Client: The site on my target, DNA polymerase-3 subunit epsilon from Bacteroidota, is crowded with acidic side chains, with a few greasy ones among them. How does a nanobody grip a surface whose charges are so costly to take out of water?

The target sequence, possibly a single domain, is: MPFLVLDIEMTGPEPGWNEIIQIGAELFNDQWVSLGTYLQNVYPENEEAFSVKSEEVHGLSLADLEDAPMIYEVIPEFEKWIRSKGGSSTRLSDVIICGQSVIYDINFLRFAYRHEKMKWPFSNKMLDLHTVSYLFFKILEKNGRSVPRSLSLGAVSGFFGFEREDETHNALEDAQLTARCFKEFFKLIDYVKVP

The starting nanobody is: QVQLVESGGALVQPGGSLRLSCAASGFTVSDYLLRWYRQAPGKEREWVAGMFRYDGRPSYEDSVKGRFTISRDDARNTVYLQMNSLKPEDTAVYYCNVKMRGSYWGQGTQVTVSS

Consultant: Any charge it covers generally needs a new partner, either an opposite charge or a hydrogen bond donor. All structures and binding effects here are computed, not measured. Numbering runs sequentially along each chain, with no antibody scheme. Each candidate is compared with the baseline, the best design so far.

Client: Take R35S with D55T. The binder's R35, in CDR1, hydrogen-bonds to target Y43 and forms salt bridges with E47 and E66, while D55, in CDR2, has no steady contact. Does the pair strengthen binding?

Consultant: Yes, predicted binding is much stronger, and this becomes the baseline. S35 hydrogen-bonds to target E47, and the binder's framework joins in: Y37 bonds to target Y43, R45 pairs with E66, and W47 rests on L62. Two contacts from the binder's Y54 and K99 go. Perhaps the smaller serine lets the framework settle closer, though either edit could contribute.

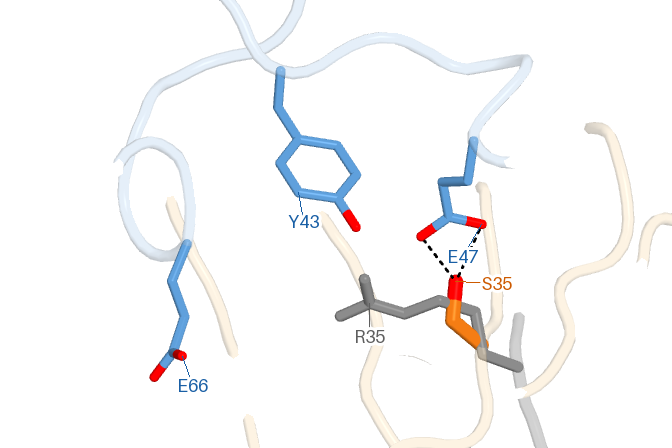
R35S beside target Y43, E47 and E66, with the old side chain gray, the new one orange and target residues blue. The close-ups each come from a single predicted structure, whose polar contacts are dashed; the text goes by what most predictions agree on, which may be fewer bonds.

Client: The binder's F52, in CDR2, lies against target E45 and N46. What does F52K do to affinity?

Consultant: It sharply reduces predicted affinity. Lysine touches the same residues without forming a salt bridge, and binder W47 and K65 lose their packing on target E48. A flexible chain probably covers this patch less well than a flat ring.

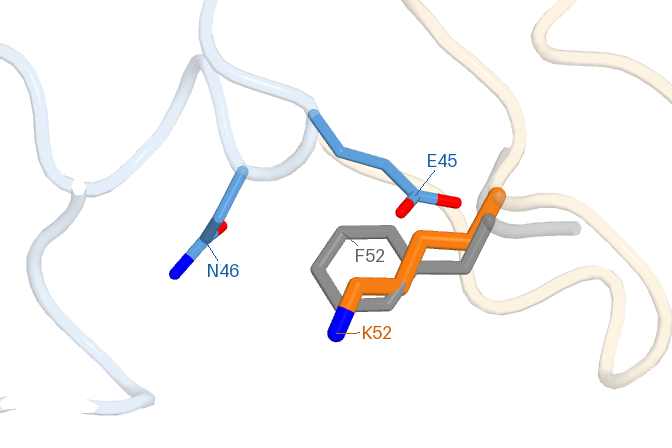
F52K with target E45 and N46.

Client: Next door, binder R53 forms salt bridges with target E45 and E116, makes a backbone hydrogen bond to E45 and leans on Y72. Is the R53S version a better binder?

Consultant: No, it is predicted to be far poorer, and no reliable pose emerges. Serine presumably lacks both the reach and the charge to link the two glutamates.

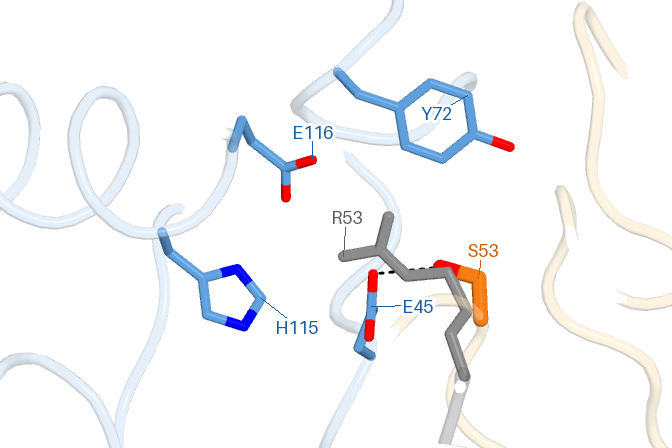
R53S with target E45, Y72, H115 and E116.

Client: In the baseline, the binder's Y54, also in CDR2, has no lasting target contact. Is Y54H stronger or weaker?

Consultant: Stronger in the prediction, so H54 is carried forward. It makes no lasting contact either, but binder Y60 gains a backbone hydrogen bond to target E48, and R101 a salt bridge with E77. The effect seems indirect, and the contacts do not reveal its cause.

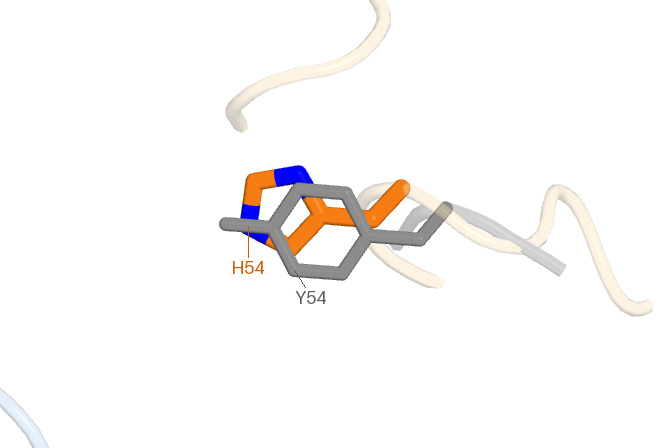
Y54H, with no target residue near enough to be drawn.

Client: Binder S35 hydrogen-bonds to target E47. Does S35N strengthen binding?

Consultant: No, computed binding stays about the same, and the baseline keeps serine. Asparagine also bonds to E47, which suggests that either small donor can serve that carboxylate.

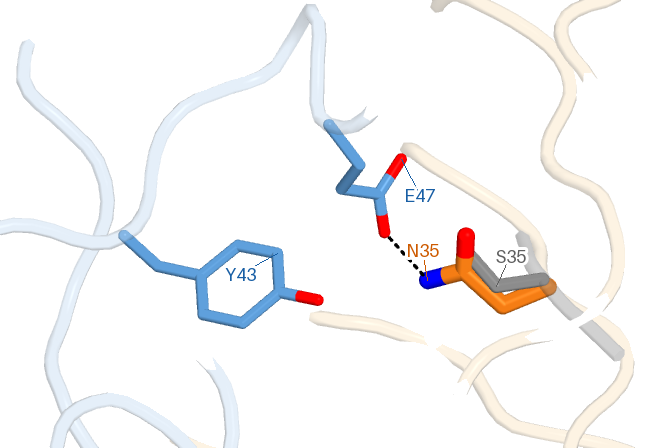
S35N with target Y43 and E47.

Client: What does S35T with G50D do to affinity? The binder's S35 has that bond to target E47, and G50, in CDR2, only grazes the same glutamate.

Consultant: Predicted affinity falls steeply, with no dependable pose. An aspartate beside E47 would bring two negative charges together. That is a plausible cause, but the threonine's share is not separated out.

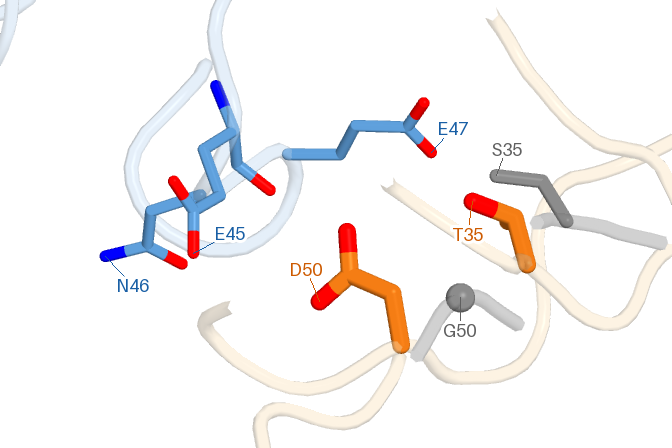
G50D and S35T with target E45, N46 and E47.

Client: Binder G50 skims target E47, and G102, in CDR3, skims the stretch from E66 to P69. Is the G50A plus G102R version a better binder?

Consultant: No, it is expected to be much poorer. Alanine still hardly meets E47, and arginine finds no steady partner despite the nearby acids. Binder W47 loses target L62, while Y60 and K65 lose contacts with E48. Added bulk at either glycine may shift how the nanobody sits.

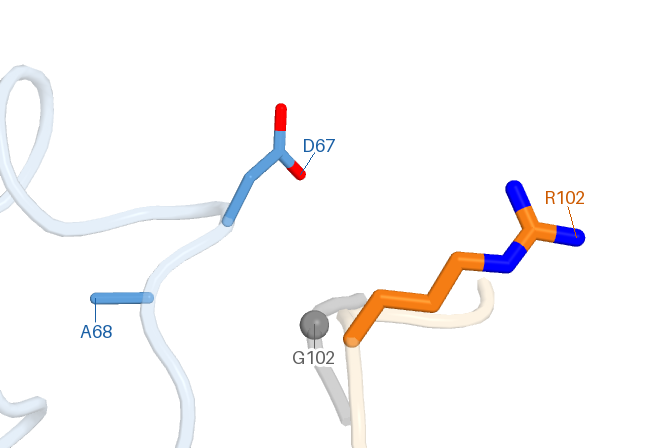
G102R with target D67 and A68.

Client: The binder's Y32, in CDR1, just brushes target Y72, and G102 has its light contact with E66 to P69. Is Y32L with G102Y stronger or weaker?

Consultant: Far weaker, by prediction. Leucine still only brushes Y72, the new tyrosine scarcely reaches target D67, and binder Y60 loses its bond to E48. Such small contact changes explain little. CDR3 may need glycine's flexibility, but Y32L could also be responsible.

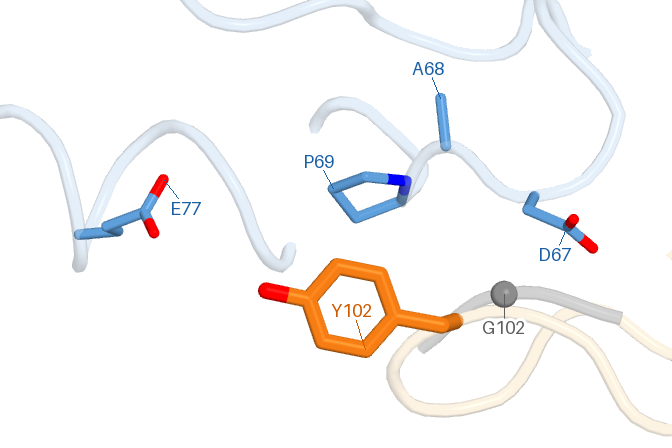
G102Y with target D67, A68, P69 and E77.

Client: Binder R53 links target E45 and E116 and rests on Y72. Does R53I strengthen binding?

Consultant: No, modelled binding gets much weaker. The nanobody adopts a different pose, with isoleucine against target G16 and F111 and a backbone-to-backbone hydrogen bond to G16. A hydrocarbon cannot pair with glutamates, so the original pose probably loses an anchor.

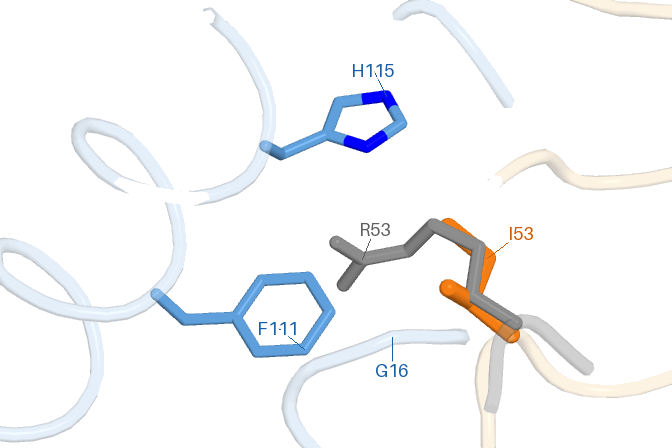
R53I with target G16, F111 and H115, the old binder laid onto the new pose.

Client: The binder's L33, in CDR1, nestles against target Y43, E45 and M70, while S103, in CDR3, bonds to the backbone of E66. What does L33R with S103R do to affinity?

Consultant: It greatly reduces computed affinity, and the complex has no convincing arrangement. Extra positive charge might seem suitable, but arginine at 33 would enter a partly greasy spot, and at 103 it replaces a compact donor. Either could do the damage.

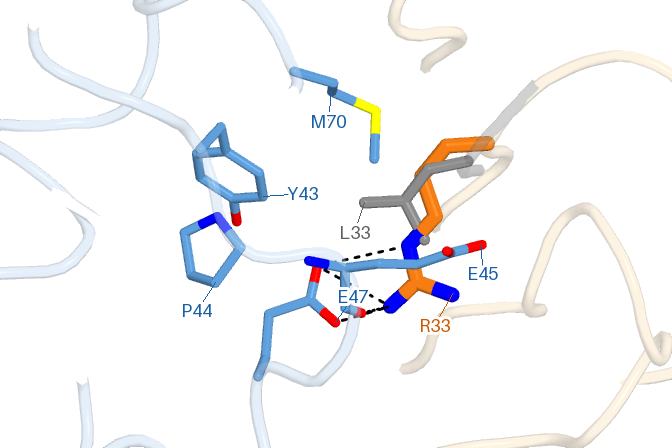
L33R with target Y43, P44, E45, E47 and M70.

Client: Is the R53Y version a better binder? It replaces the arginine that pairs with target E45 and E116 and touches Y72.

Consultant: No, the prediction is a far poorer binder with no trustworthy pose. Tyrosine offers size and a hydroxyl but no charge. Taken with serine and isoleucine, this points to the salt bridges as what matters.

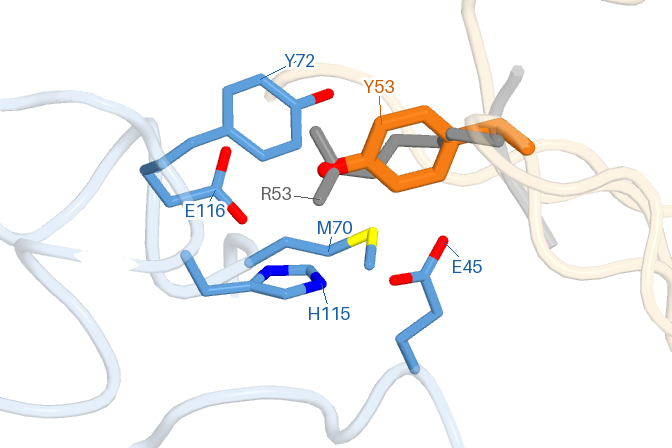
R53Y, laid onto the earlier design's pose, with target E45, M70, Y72, H115 and E116.

Client: Binder S35 bonds to target E47, and S103 to the backbone of E66. Is S35T with S103V stronger or weaker?

Consultant: Weaker, as modelled. Threonine keeps the E47 bond, while valine gives up its predecessor's bond and packs against target D67. Binder K99 and W105 gain bonds to target Y72 and D67, but R101 loses E73 and E77, and Y60 loses its E48 bond. The CDR3 rearrangement may be the cost, though neither edit is isolated.

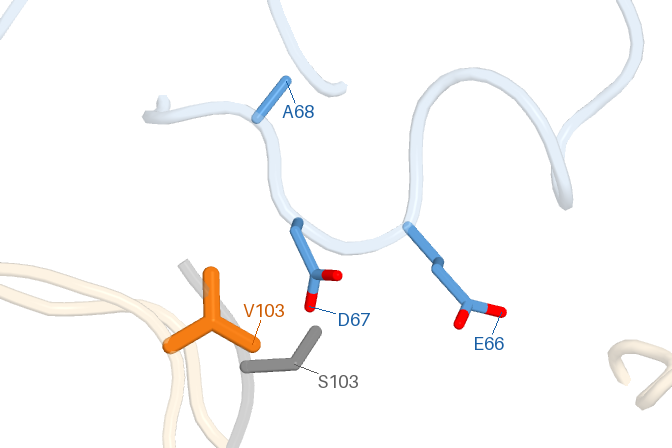
S103V with target E66, D67 and A68.

Client: The ring of binder F52 covers target E45 and N46. Does F52S strengthen binding?

Consultant: No, predicted binding gets far weaker. Serine touches E45 but not N46, and binder Y60 loses its bond to target E48. It is probably too small to replace the ring's surface.

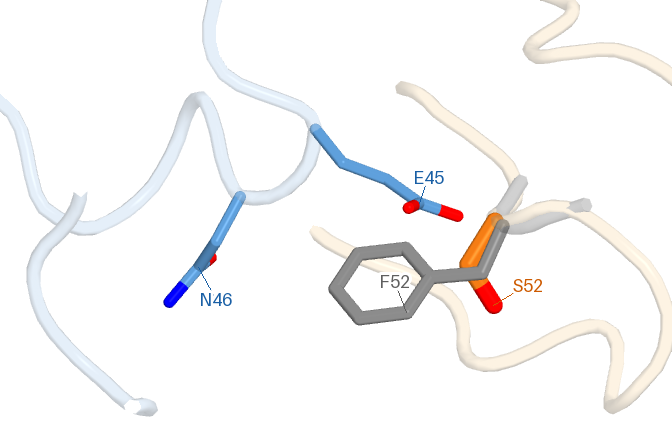
F52S with target E45 and N46.

Client: Binder L33 sits against target Y43, E45 and M70, and S103 bonds to the E66 backbone. What does L33F with S103P do to affinity?

Consultant: Expected affinity drops heavily, and no pose is credible. Phenylalanine may crowd the leucine's space, while proline removes a donor and stiffens CDR3. Their effects cannot be told apart here.

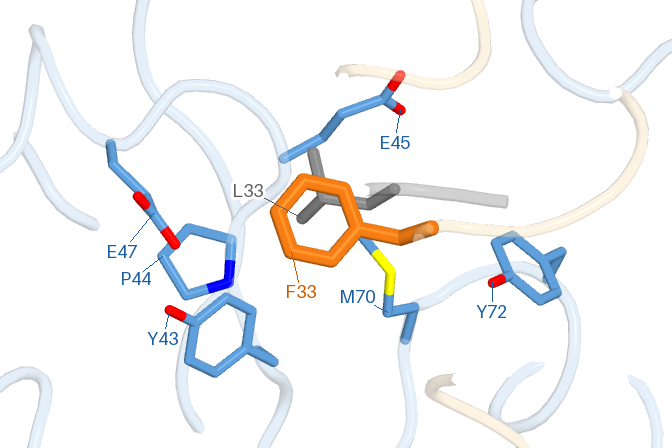
L33F with target Y43, P44, E45, E47, M70 and Y72.

Client: And L33S alone, at that same contact with target Y43, E45 and M70? Is that version a better binder?

Consultant: No, it is computed to be much poorer, without a well-defined pose. This single edit shows that the leucine matters in the model, likely because it fills a nonpolar space that serine leaves open.

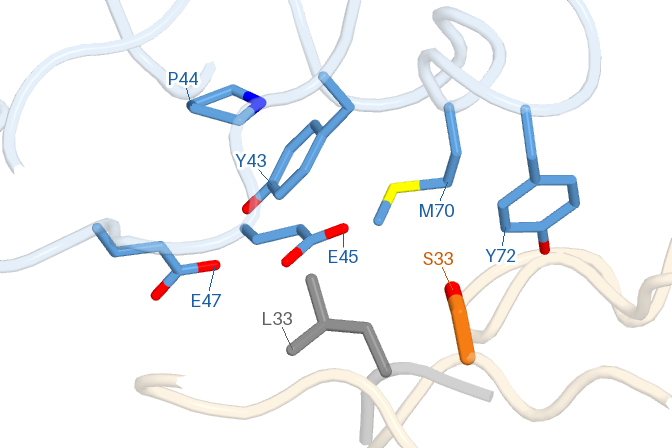
L33S with target Y43, P44, E45, E47, M70 and Y72.

Client: Is F52R stronger or weaker than the baseline, whose phenylalanine lies on target E45 and N46?

Consultant: Much weaker in the model. Arginine touches both but makes no salt bridge, and binder Y60 again loses its bond to target E48. With lysine and serine also faring badly, the position seems to favor a broad nonpolar face.

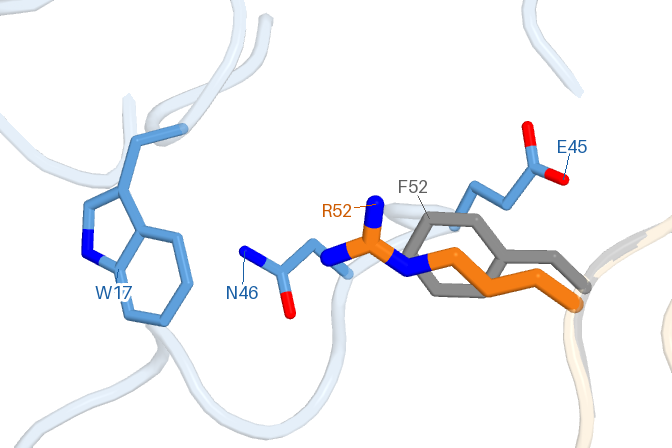
F52R with target W17, E45 and N46.

Client: Binder G50 lightly touches target E47, and R53 holds E45, E116 and Y72. Does G50L with R53I strengthen binding?

Consultant: No, it is predicted to weaken greatly, leaving the pose uncertain. R53I alone already causes a large drop, so this says little about leucine at 50.

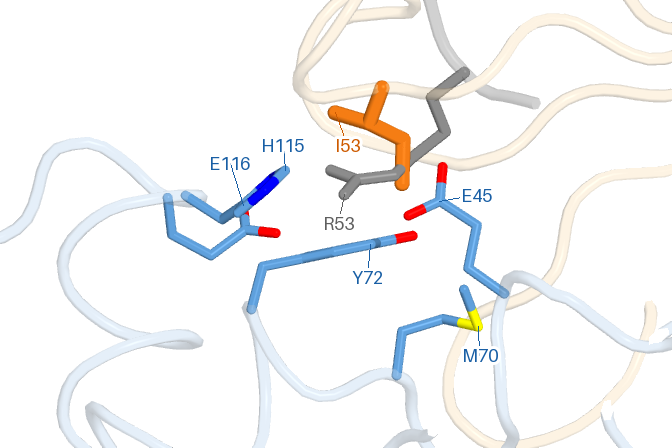
R53I with target E45, M70, Y72, H115 and E116.

Client: Binder S35 bonds to target E47, and H54 has no steady partner. What does reverting both, S35R with H54Y, do to affinity?

Consultant: It reduces predicted affinity. Arginine regains target Y43, E47 and E66, tyrosine has no steady contact, and CDR3 picks up contacts with target E66, A68 and E73. However, the framework contacts of binder Y37, R45 and W47 with target Y43, E66 and L62 vanish. Those contacts exist in the first candidate, which differs from this one only at 35, so arginine seems to displace them. Losing H54 may add to the decline.

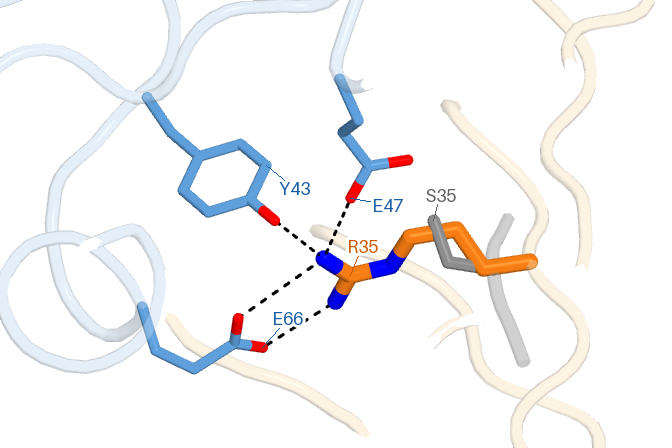
S35R with target Y43, E47 and E66.

Client: Which design comes out best?

Consultant: The one carrying R35S, Y54H and D55T. It is predicted to bind far better than the start, with moderate confidence in its interface.

Its sequence is: QVQLVESGGALVQPGGSLRLSCAASGFTVSDYLLSWYRQAPGKEREWVAGMFRHTGRPSYEDSVKGRFTISRDDARNTVYLQMNSLKPEDTAVYYCNVKMRGSYWGQGTQVTVSS

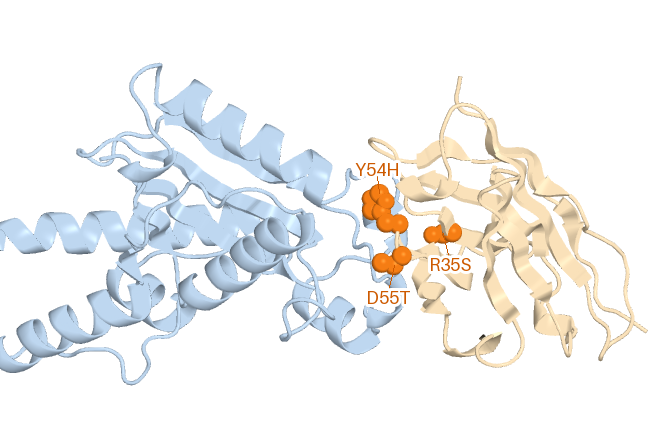
The whole final complex, with the target pale blue, the binder pale orange and side chains that differ from the start as orange spheres.

Client: So what does this target want from a binder?

Consultant: The predictions favor three anchors on the binder: leucine at 33 against target Y43 and M70, phenylalanine at 52 over E45 and N46, and arginine at 53 between E45 and E116. At 35 they favor a small donor for target E47, serine or asparagine, apparently leaving room for framework Y37, R45 and W47. Histidine is preferred to tyrosine at 54, for unclear reasons. Around the edge, binder K65 and R101 pair with target E48 and E77, and K99 packs on Y43 and M70.

They disfavor small or charged replacements at 52, uncharged ones at 53, and serine at 33. Keeping G50, G102 and S103 looks prudent, although these are only changed in pairs with other edits. Above all, avoid adding positive charge just because the site is acidic: it appears to pay only where it reaches a carboxylate without displacing other contacts.